# Tuning a nanobody against a bacterial DUF3850 protein

An arginine in a surface loop is the landmark of this site on a bacterial DUF3850 domain-containing protein. More basic residues lie nearby, along with strands that carry hydrophobic side chains. Our binder is a 116-residue nanobody, numbered sequentially rather than by an antibody scheme. Plausible as they may look, all the structures and binding effects here are computed, not measured.

Target: MKKHMLKIYPEFFEAVLSGDKPFEVRDNFRRDFQKGDQVCLIEFDPYLPLVVGPNDGQSGRSIVADISYVTGFEQKEGYVVIGLKNIRAGATT

Starting nanobody: QVQLVESGGGLVQPGGRLRLSCAASGFSSDPNEMQWYRQSPGTERELVAAINFDNGKTDYGDSVKGRFTISRDNAKTTVYLEMNSLKPEDTATYYCSAMGDYREYWGRGTQVTVSS

Predicted complex (target, then binder):
Amino acid sequence: MKKHMLKIYPEFFEAVLSGDKPFEVRDNFRRDFQKGDQVCLIEFDPYLPLVVGPNDGQSGRSIVADISYVTGFEQKEGYVVIGLKNIRAGATT
Amino acid sequence: QVQLVESGGGLVQPGGRLRLSCAASGFSSDPNEMQWYRQSPGTERELVAAINFDNGKTDYGDSVKGRFTISRDNAKTTVYLEMNSLKPEDTATYYCSAMGDYREYWGRGTQVTVSS
Repeated sequence: MKKHMLKIYPEFFEAVLSGDKPFEVRDNFRRDFQKGDQVCLIEFDPYLPLVVGPNDGQSGRSIVADISYVTGFEQKEGYVVIGLKNIRAGATT
Repeated sequence: QVQLVESGGGLVQPGGRLRLSCAASGFSSDPNEMQWYRQSPGTERELVAAINFDNGKTDYGDSVKGRFTISRDNAKTTVYLEMNSLKPEDTATYYCSAMGDYREYWGRGTQVTVSS
């Protein structure tokens, strides 16, 4: 089982956490997503760094989920849809 | 505490080369991924290169493909950016980042200036 660390914008973070969006569309150029892997979605707002600096836009919240399904069907080359299950809050930082 | 320290930046002529280094410390285990970003004044920060620590696979921004190479030191949490065929458009502050321990960590950046 591999763990993947991904950034996610606040709007999509809330949608995943609520269960409305139990999937992600991501490039797979280097990540090799597989069913049974874990993802950690790190909440990040790229426009907040204008206040604090180039690397700060993280709320400290994260989501952990298991990948239930991976498909590249009808996707742009190098992109996949990953299905998510067991969606829950991750460790706060 | 996690620290990322970049080095190797400087002034270079067009067509030149530089090698950047980023040493990471303080992680509880190896990060999942390390990356190089760059930013010029008035622009958005852009991904330059990334390396996955699990499988060693890399990815590059379109503007640097074929000219830049990211690599890691297998013995320590250090990544390198070999920059060849440098152009004035590559002038930026280069930042190292690492994804691990439930967040992304950043270095303070190193300046690269490509000018005649």

At the outset, the nanobody's E33, N52, N55, K57 and D59 gather around that arginine, target R30. Its N32 and D54 meet the target's first few residues, while CDR3 reaches from target M5 and K7 to Q58 and T93. Each mutant is built from and compared with the reference, the best design so far. Swaps always name nanobody residues.

## N52F and R103M

Following N52F and R103M, the nanobody is predicted to bind far less tightly. N52 in CDR2 hydrogen-bonds to the backbone of target R30, and R103 in CDR3 rests against target Q58 and T93, hydrogen-bonding to the latter. Neither new side chain can make such bonds. The mutant has no reliable modelled position, and we cannot divide the blame between the swaps.

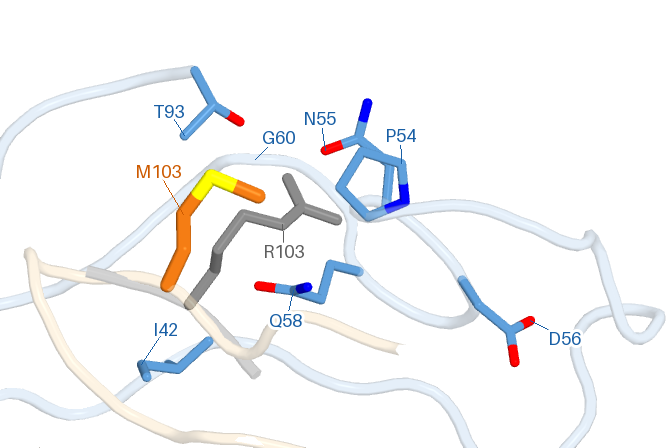
R103M near target D56, Q58 and T93, with the old side chain gray, the new one orange and target residues blue. Dashes in these pictures mark polar contacts in a single prediction; the text counts only contacts that most of the models share.

## R103V

Predicted binding strength for R103V is far lower than for the reference. The mutant cannot be placed with confidence, but this time only one residue differs. Valine is short and nonpolar, so it probably cannot replace arginine's reach or its hydrogen bond to target T93.

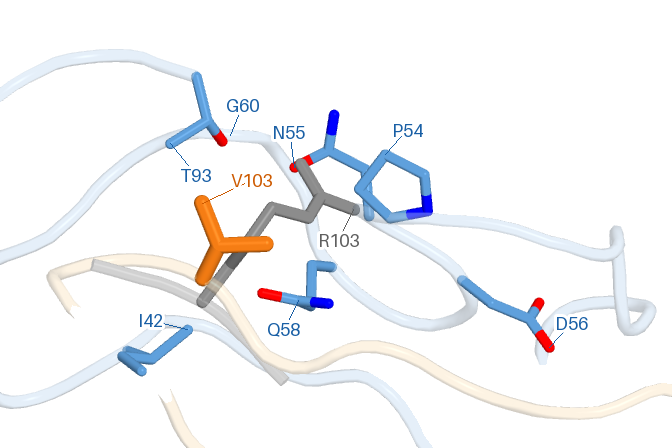
R103V beside target D56, Q58 and T93.

## D54Q and R103Y

Together, D54Q and R103Y push predicted binding sharply downward. D54 in CDR2 forms a salt bridge with target K2, which neutral glutamine cannot keep. Tyrosine at 103 offers bulk and a hydroxyl, but lacks arginine's charge and flexibility. No dependable complex emerges to show which loss matters more.

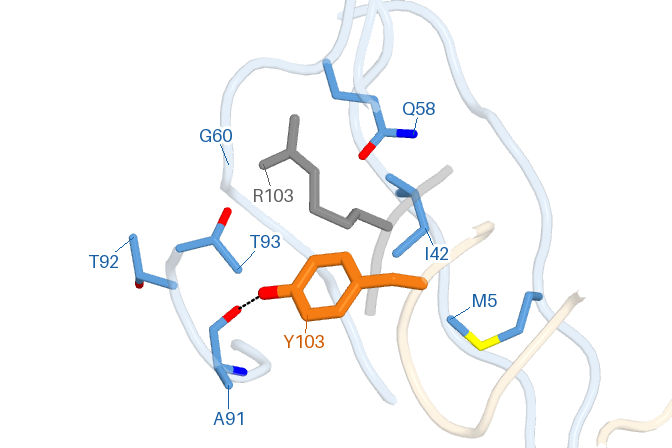
R103Y near target Q58, A91 and T93.

## D59E, M99Y and R103I

In the model, D59E, M99Y and R103I seem to diminish affinity severely. D59 in CDR2 pairs with target R30, and glutamate preserves its charge. M99 in CDR3 nestles against target M5, L6, K7 and I42, where a rigid ring might fit poorly. The new pose is uncertain, and since losing R103 could explain the drop, we learn little about the other swaps.

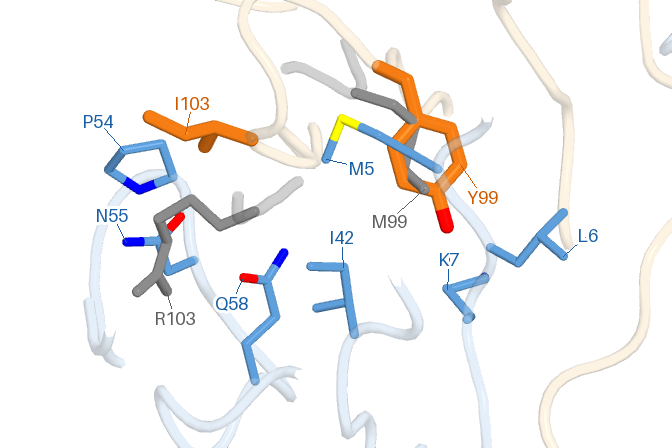
M99Y and R103I near target M5, L6, K7, I42 and Q58.

## D54Y, R103T and E104Y

With D54Y, R103T and E104Y, the nanobody is expected to bind less tightly. E104 in CDR3 makes a salt bridge with target K7 and a backbone hydrogen bond to target Q58. The swaps remove the charges facing target K2 and K7, as well as the long arm at 103. Any of these could hurt, and the binding geometry is left unresolved.

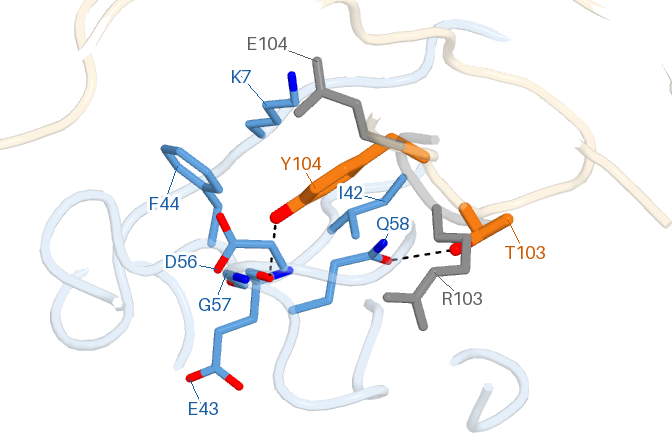
E104Y and R103T near target K7, D56 and Q58.

## N32Y and D54P

Computed binding strength for N32Y with D54P is about level with the reference. N32 in CDR1 hydrogen-bonds to the backbone of target K3 and leans on M5. Tyrosine spreads across target K3, H4, M5 and R31, hydrogen-bonding to H4, while proline gives up the salt bridge and only grazes target K2. Gains and losses may cancel, and the starting design remains the reference.

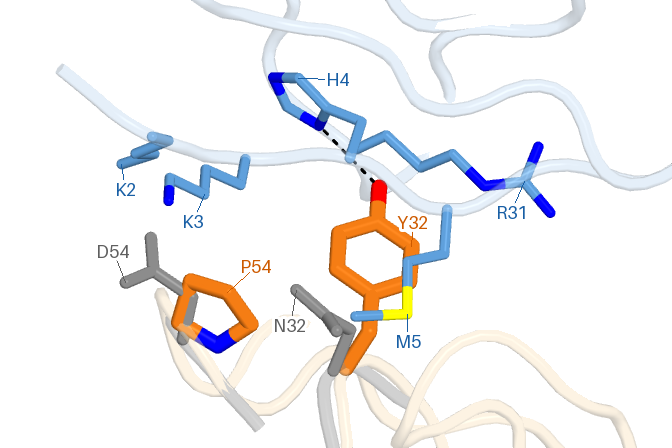
N32Y and D54P beside target K2, K3, H4, M5 and R31.

## N52Y

N52Y moves predicted binding upward. Asparagine's hydrogen bond to the backbone of target R30 gives way to a ring lying against R30 and R31. Aromatic rings often sit well on arginines, which may explain the gain. Meanwhile, nanobody E33 switches its salt bridge from target R30 to R31, and framework Y37 loses its hydrogen bond to target K7. N52Y joins the reference.

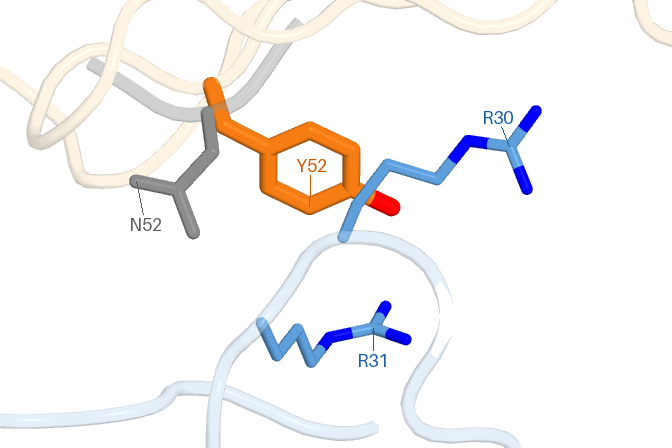
N52Y beside target R30 and R31.

## T58A

T58A seems to leave predicted affinity essentially intact. Nanobody T58 in CDR2 hydrogen-bonds to target R30 through its backbone, whereas alanine keeps no lasting contact. Nearby, nanobody E33 returns to target R30 and Y52 reaches target H4. The threonine side chain appears dispensable, but with no clear gain the reference stays unchanged.

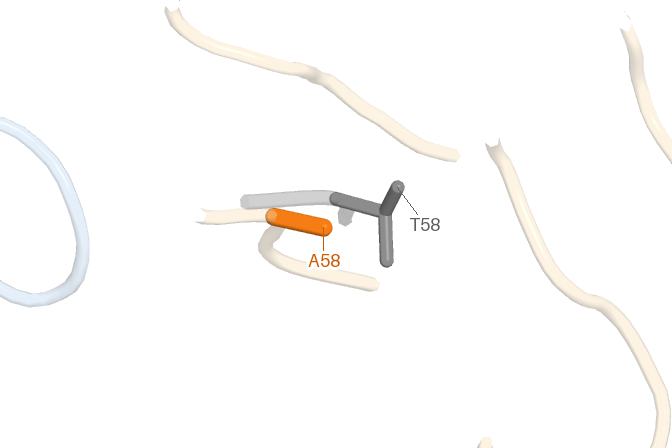
T58A, with no target residue close enough to be drawn.

## N32I and T58A

Following N32I and T58A, the nanobody is predicted to bind more tightly. Isoleucine trades the hydrogen bond to the backbone of target K3 for nonpolar contact along K3, H4 and M5. A58 only brushes target R30, nanobody A50 settles against that arginine, and D54 loses its bridge to target K2.

Because T58A alone changes little, N32I is the likelier source of the gain, perhaps by fitting snugly against the strand. Both swaps enter the reference alongside N52Y.

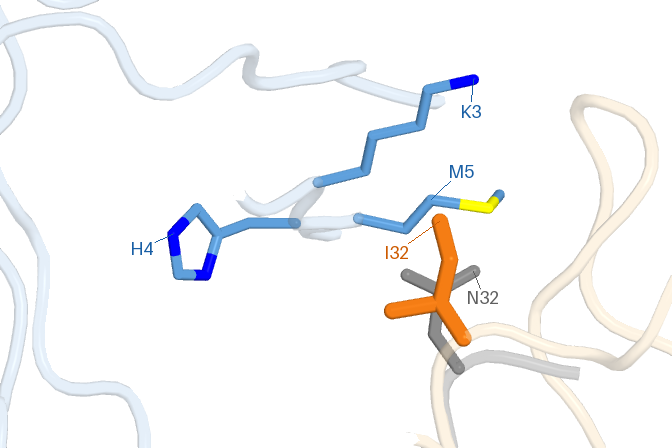
N32I beside target K3, H4 and M5.

## R103L

Binding of the R103L mutant is predicted to be far weaker than that of the reference. R103 now forms a salt bridge with target D56 in addition to its contacts with Q58 and T93. Leucine offers neither charge nor hydrogen bonding, and the mutant finds no convincing placement. As with valine, hydrophobic bulk seems a poor substitute here.

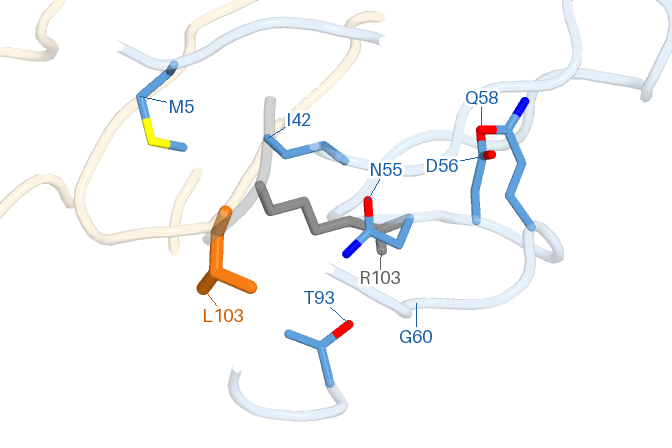
R103L near target D56, Q58 and T93.

## D54F and A58Q

The pair D54F and A58Q pushes computed binding downward. Phenylalanine lies against target K2, which D54 scarcely reaches in the reference, and the new glutamine finds no stable partner. Nanobody Y52 shifts from target K2 toward H4, and A50 leaves target R30. The ring may displace a useful neighbour, but the contacts do not single out a cause.

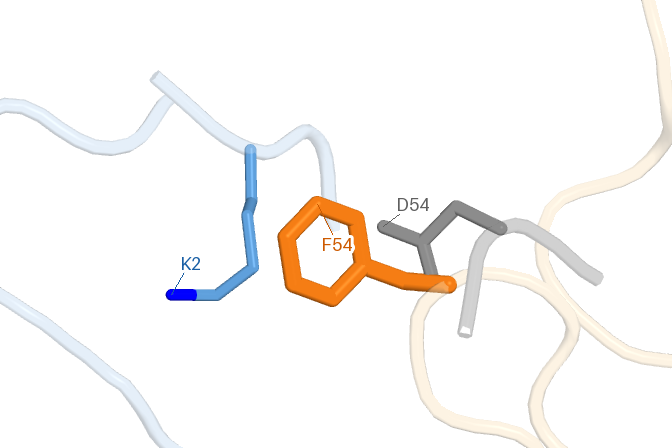
D54F beside target K2.

## K57W and Y102I

K57W and Y102I seem to cut modelled affinity sharply. At 57 in CDR2, tryptophan keeps lysine's contact with target R30 and adds target D32. At 102 in CDR3, isoleucine abandons tyrosine's contacts with target C40 and A91 and touches T93 instead. Nanobody M99 also slips off target L6. A loosened CDR3 could explain the loss, though neither swap is tested alone.

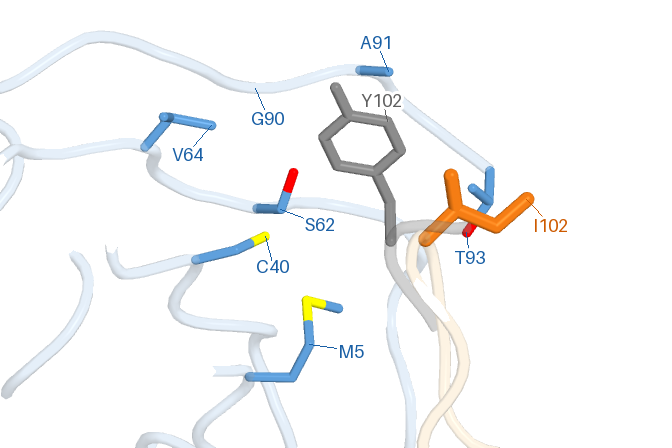
Y102I near target C40, A91 and T93.

## M99V

After M99V, the nanobody is expected to bind much less tightly. Methionine spans target M5, L6 and I42, while valine reaches only M5. Nanobody D54 regains its bridge to target K2, but that does not make up the difference. This patch apparently needs length as well as hydrophobicity.

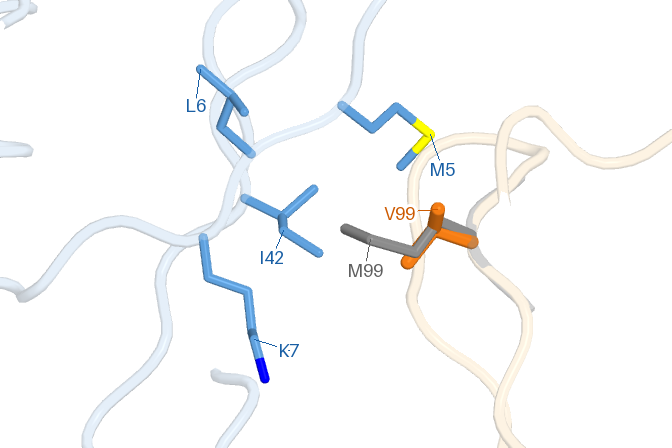
M99V beside target M5, L6, K7 and I42.

## D54E and E104R

Predicted binding strength for D54E with E104R falls far below the reference. The first swap keeps a negative charge near target K2. The second puts a positive charge where glutamate pairs with target K7. Repulsion is the natural suspect, although the mutant yields no trustworthy pose and the swaps are not separated.

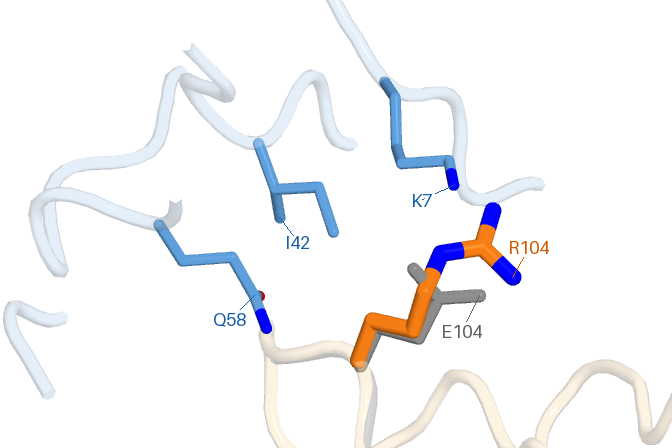
E104R laid onto the earlier design's pose, near target K7, I42 and Q58.

## R103D and E104L

R103D and E104L drive predicted binding steeply downward. Aspartate brings a like charge to the position that pairs with target D56, and leucine cannot bridge to target K7. How this mutant would sit is unclear, but losing both charge pairings is a reasonable explanation.

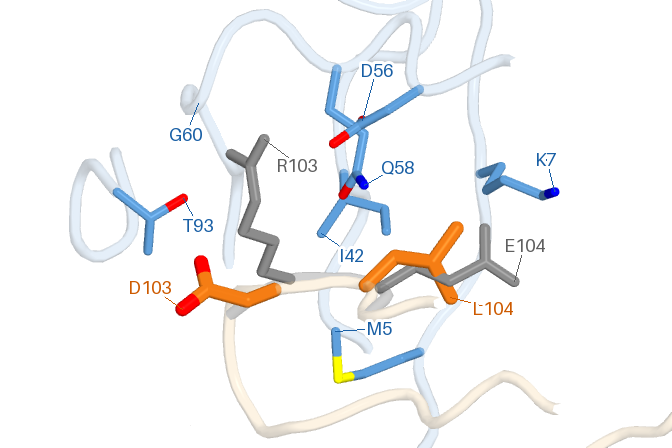
R103D and E104L laid onto the earlier design's pose, near target K7, D56, Q58 and T93.

## Y52E, K57N and D59E

Y52E, K57N and D59E seem to enhance predicted affinity. Y52 lies against target K2, R30 and R31 and hydrogen-bonds to H4. Glutamate stays against both arginines and forms salt bridges with K2 and R30. N57 removes a positive charge beside target R30 and hydrogen-bonds to its backbone.

E59 retains aspartate's contact with target F29 and R30 and adds a salt bridge to R30, though it remains near the like-charged target D27. Nanobody E33 also gains a bridge to target R31, and D54 to target K2. Better charge matching probably helps, but the credit belongs to the set, and all three swaps are kept.

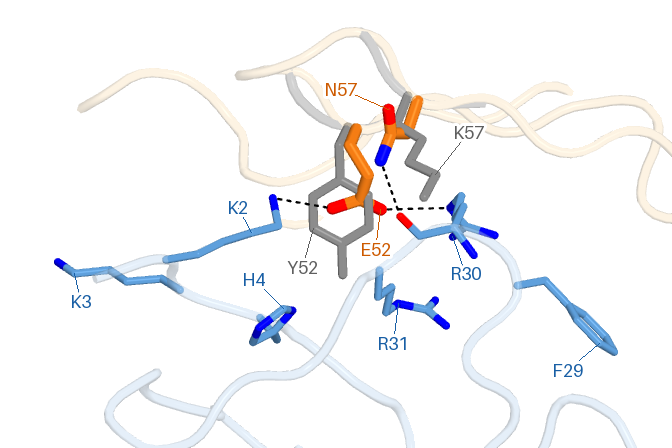
Y52E and K57N beside target K2, H4, F29, R30 and R31.

## What this target wants

This last mutant is the best design overall. It differs from the start by N32I, N52E, K57N, T58A and D59E, has a confidently modelled interface, and is predicted to bind far more tightly.

Final nanobody: QVQLVESGGGLVQPGGRLRLSCAASGFSSDPIEMQWYRQSPGTERELVAAIEFDNGNAEYGDSVKGRFTISRDNAKTTVYLEMNSLKPEDTATYYCSAMGDYREYWGRGTQVTVSS

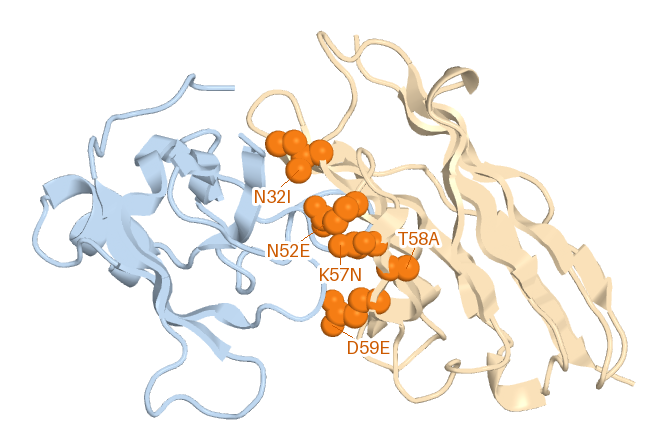
The whole final complex, with the target pale blue, the nanobody pale orange and side chains that differ from the start as orange spheres.

Around target K2, R30 and R31, the predictions favor an acidic face, supplied by nanobody E33, E52, D54 and E59, with neutral N57 bonding to the target backbone. Tyrosine at 52 also improves on asparagine, so lying against the arginines may matter alongside charge. The acid at 54 seems less essential, and alanine suffices at 58.

Along the strand that carries target M5, they favor nonpolar side chains with enough reach: isoleucine at nanobody 32 and methionine at 99, where shortening to valine is costly.

Elsewhere in CDR3, they favor keeping R103 for target Q58 and T93, E104 for target K7, and Y102 for target A91. Every mutant lacking R103 is predicted to bind more weakly. The case for E104 and Y102 is softer, since they change only alongside other swaps. Above all, the predictions favor avoiding a short side chain at 99 and any loss of the arginine at 103.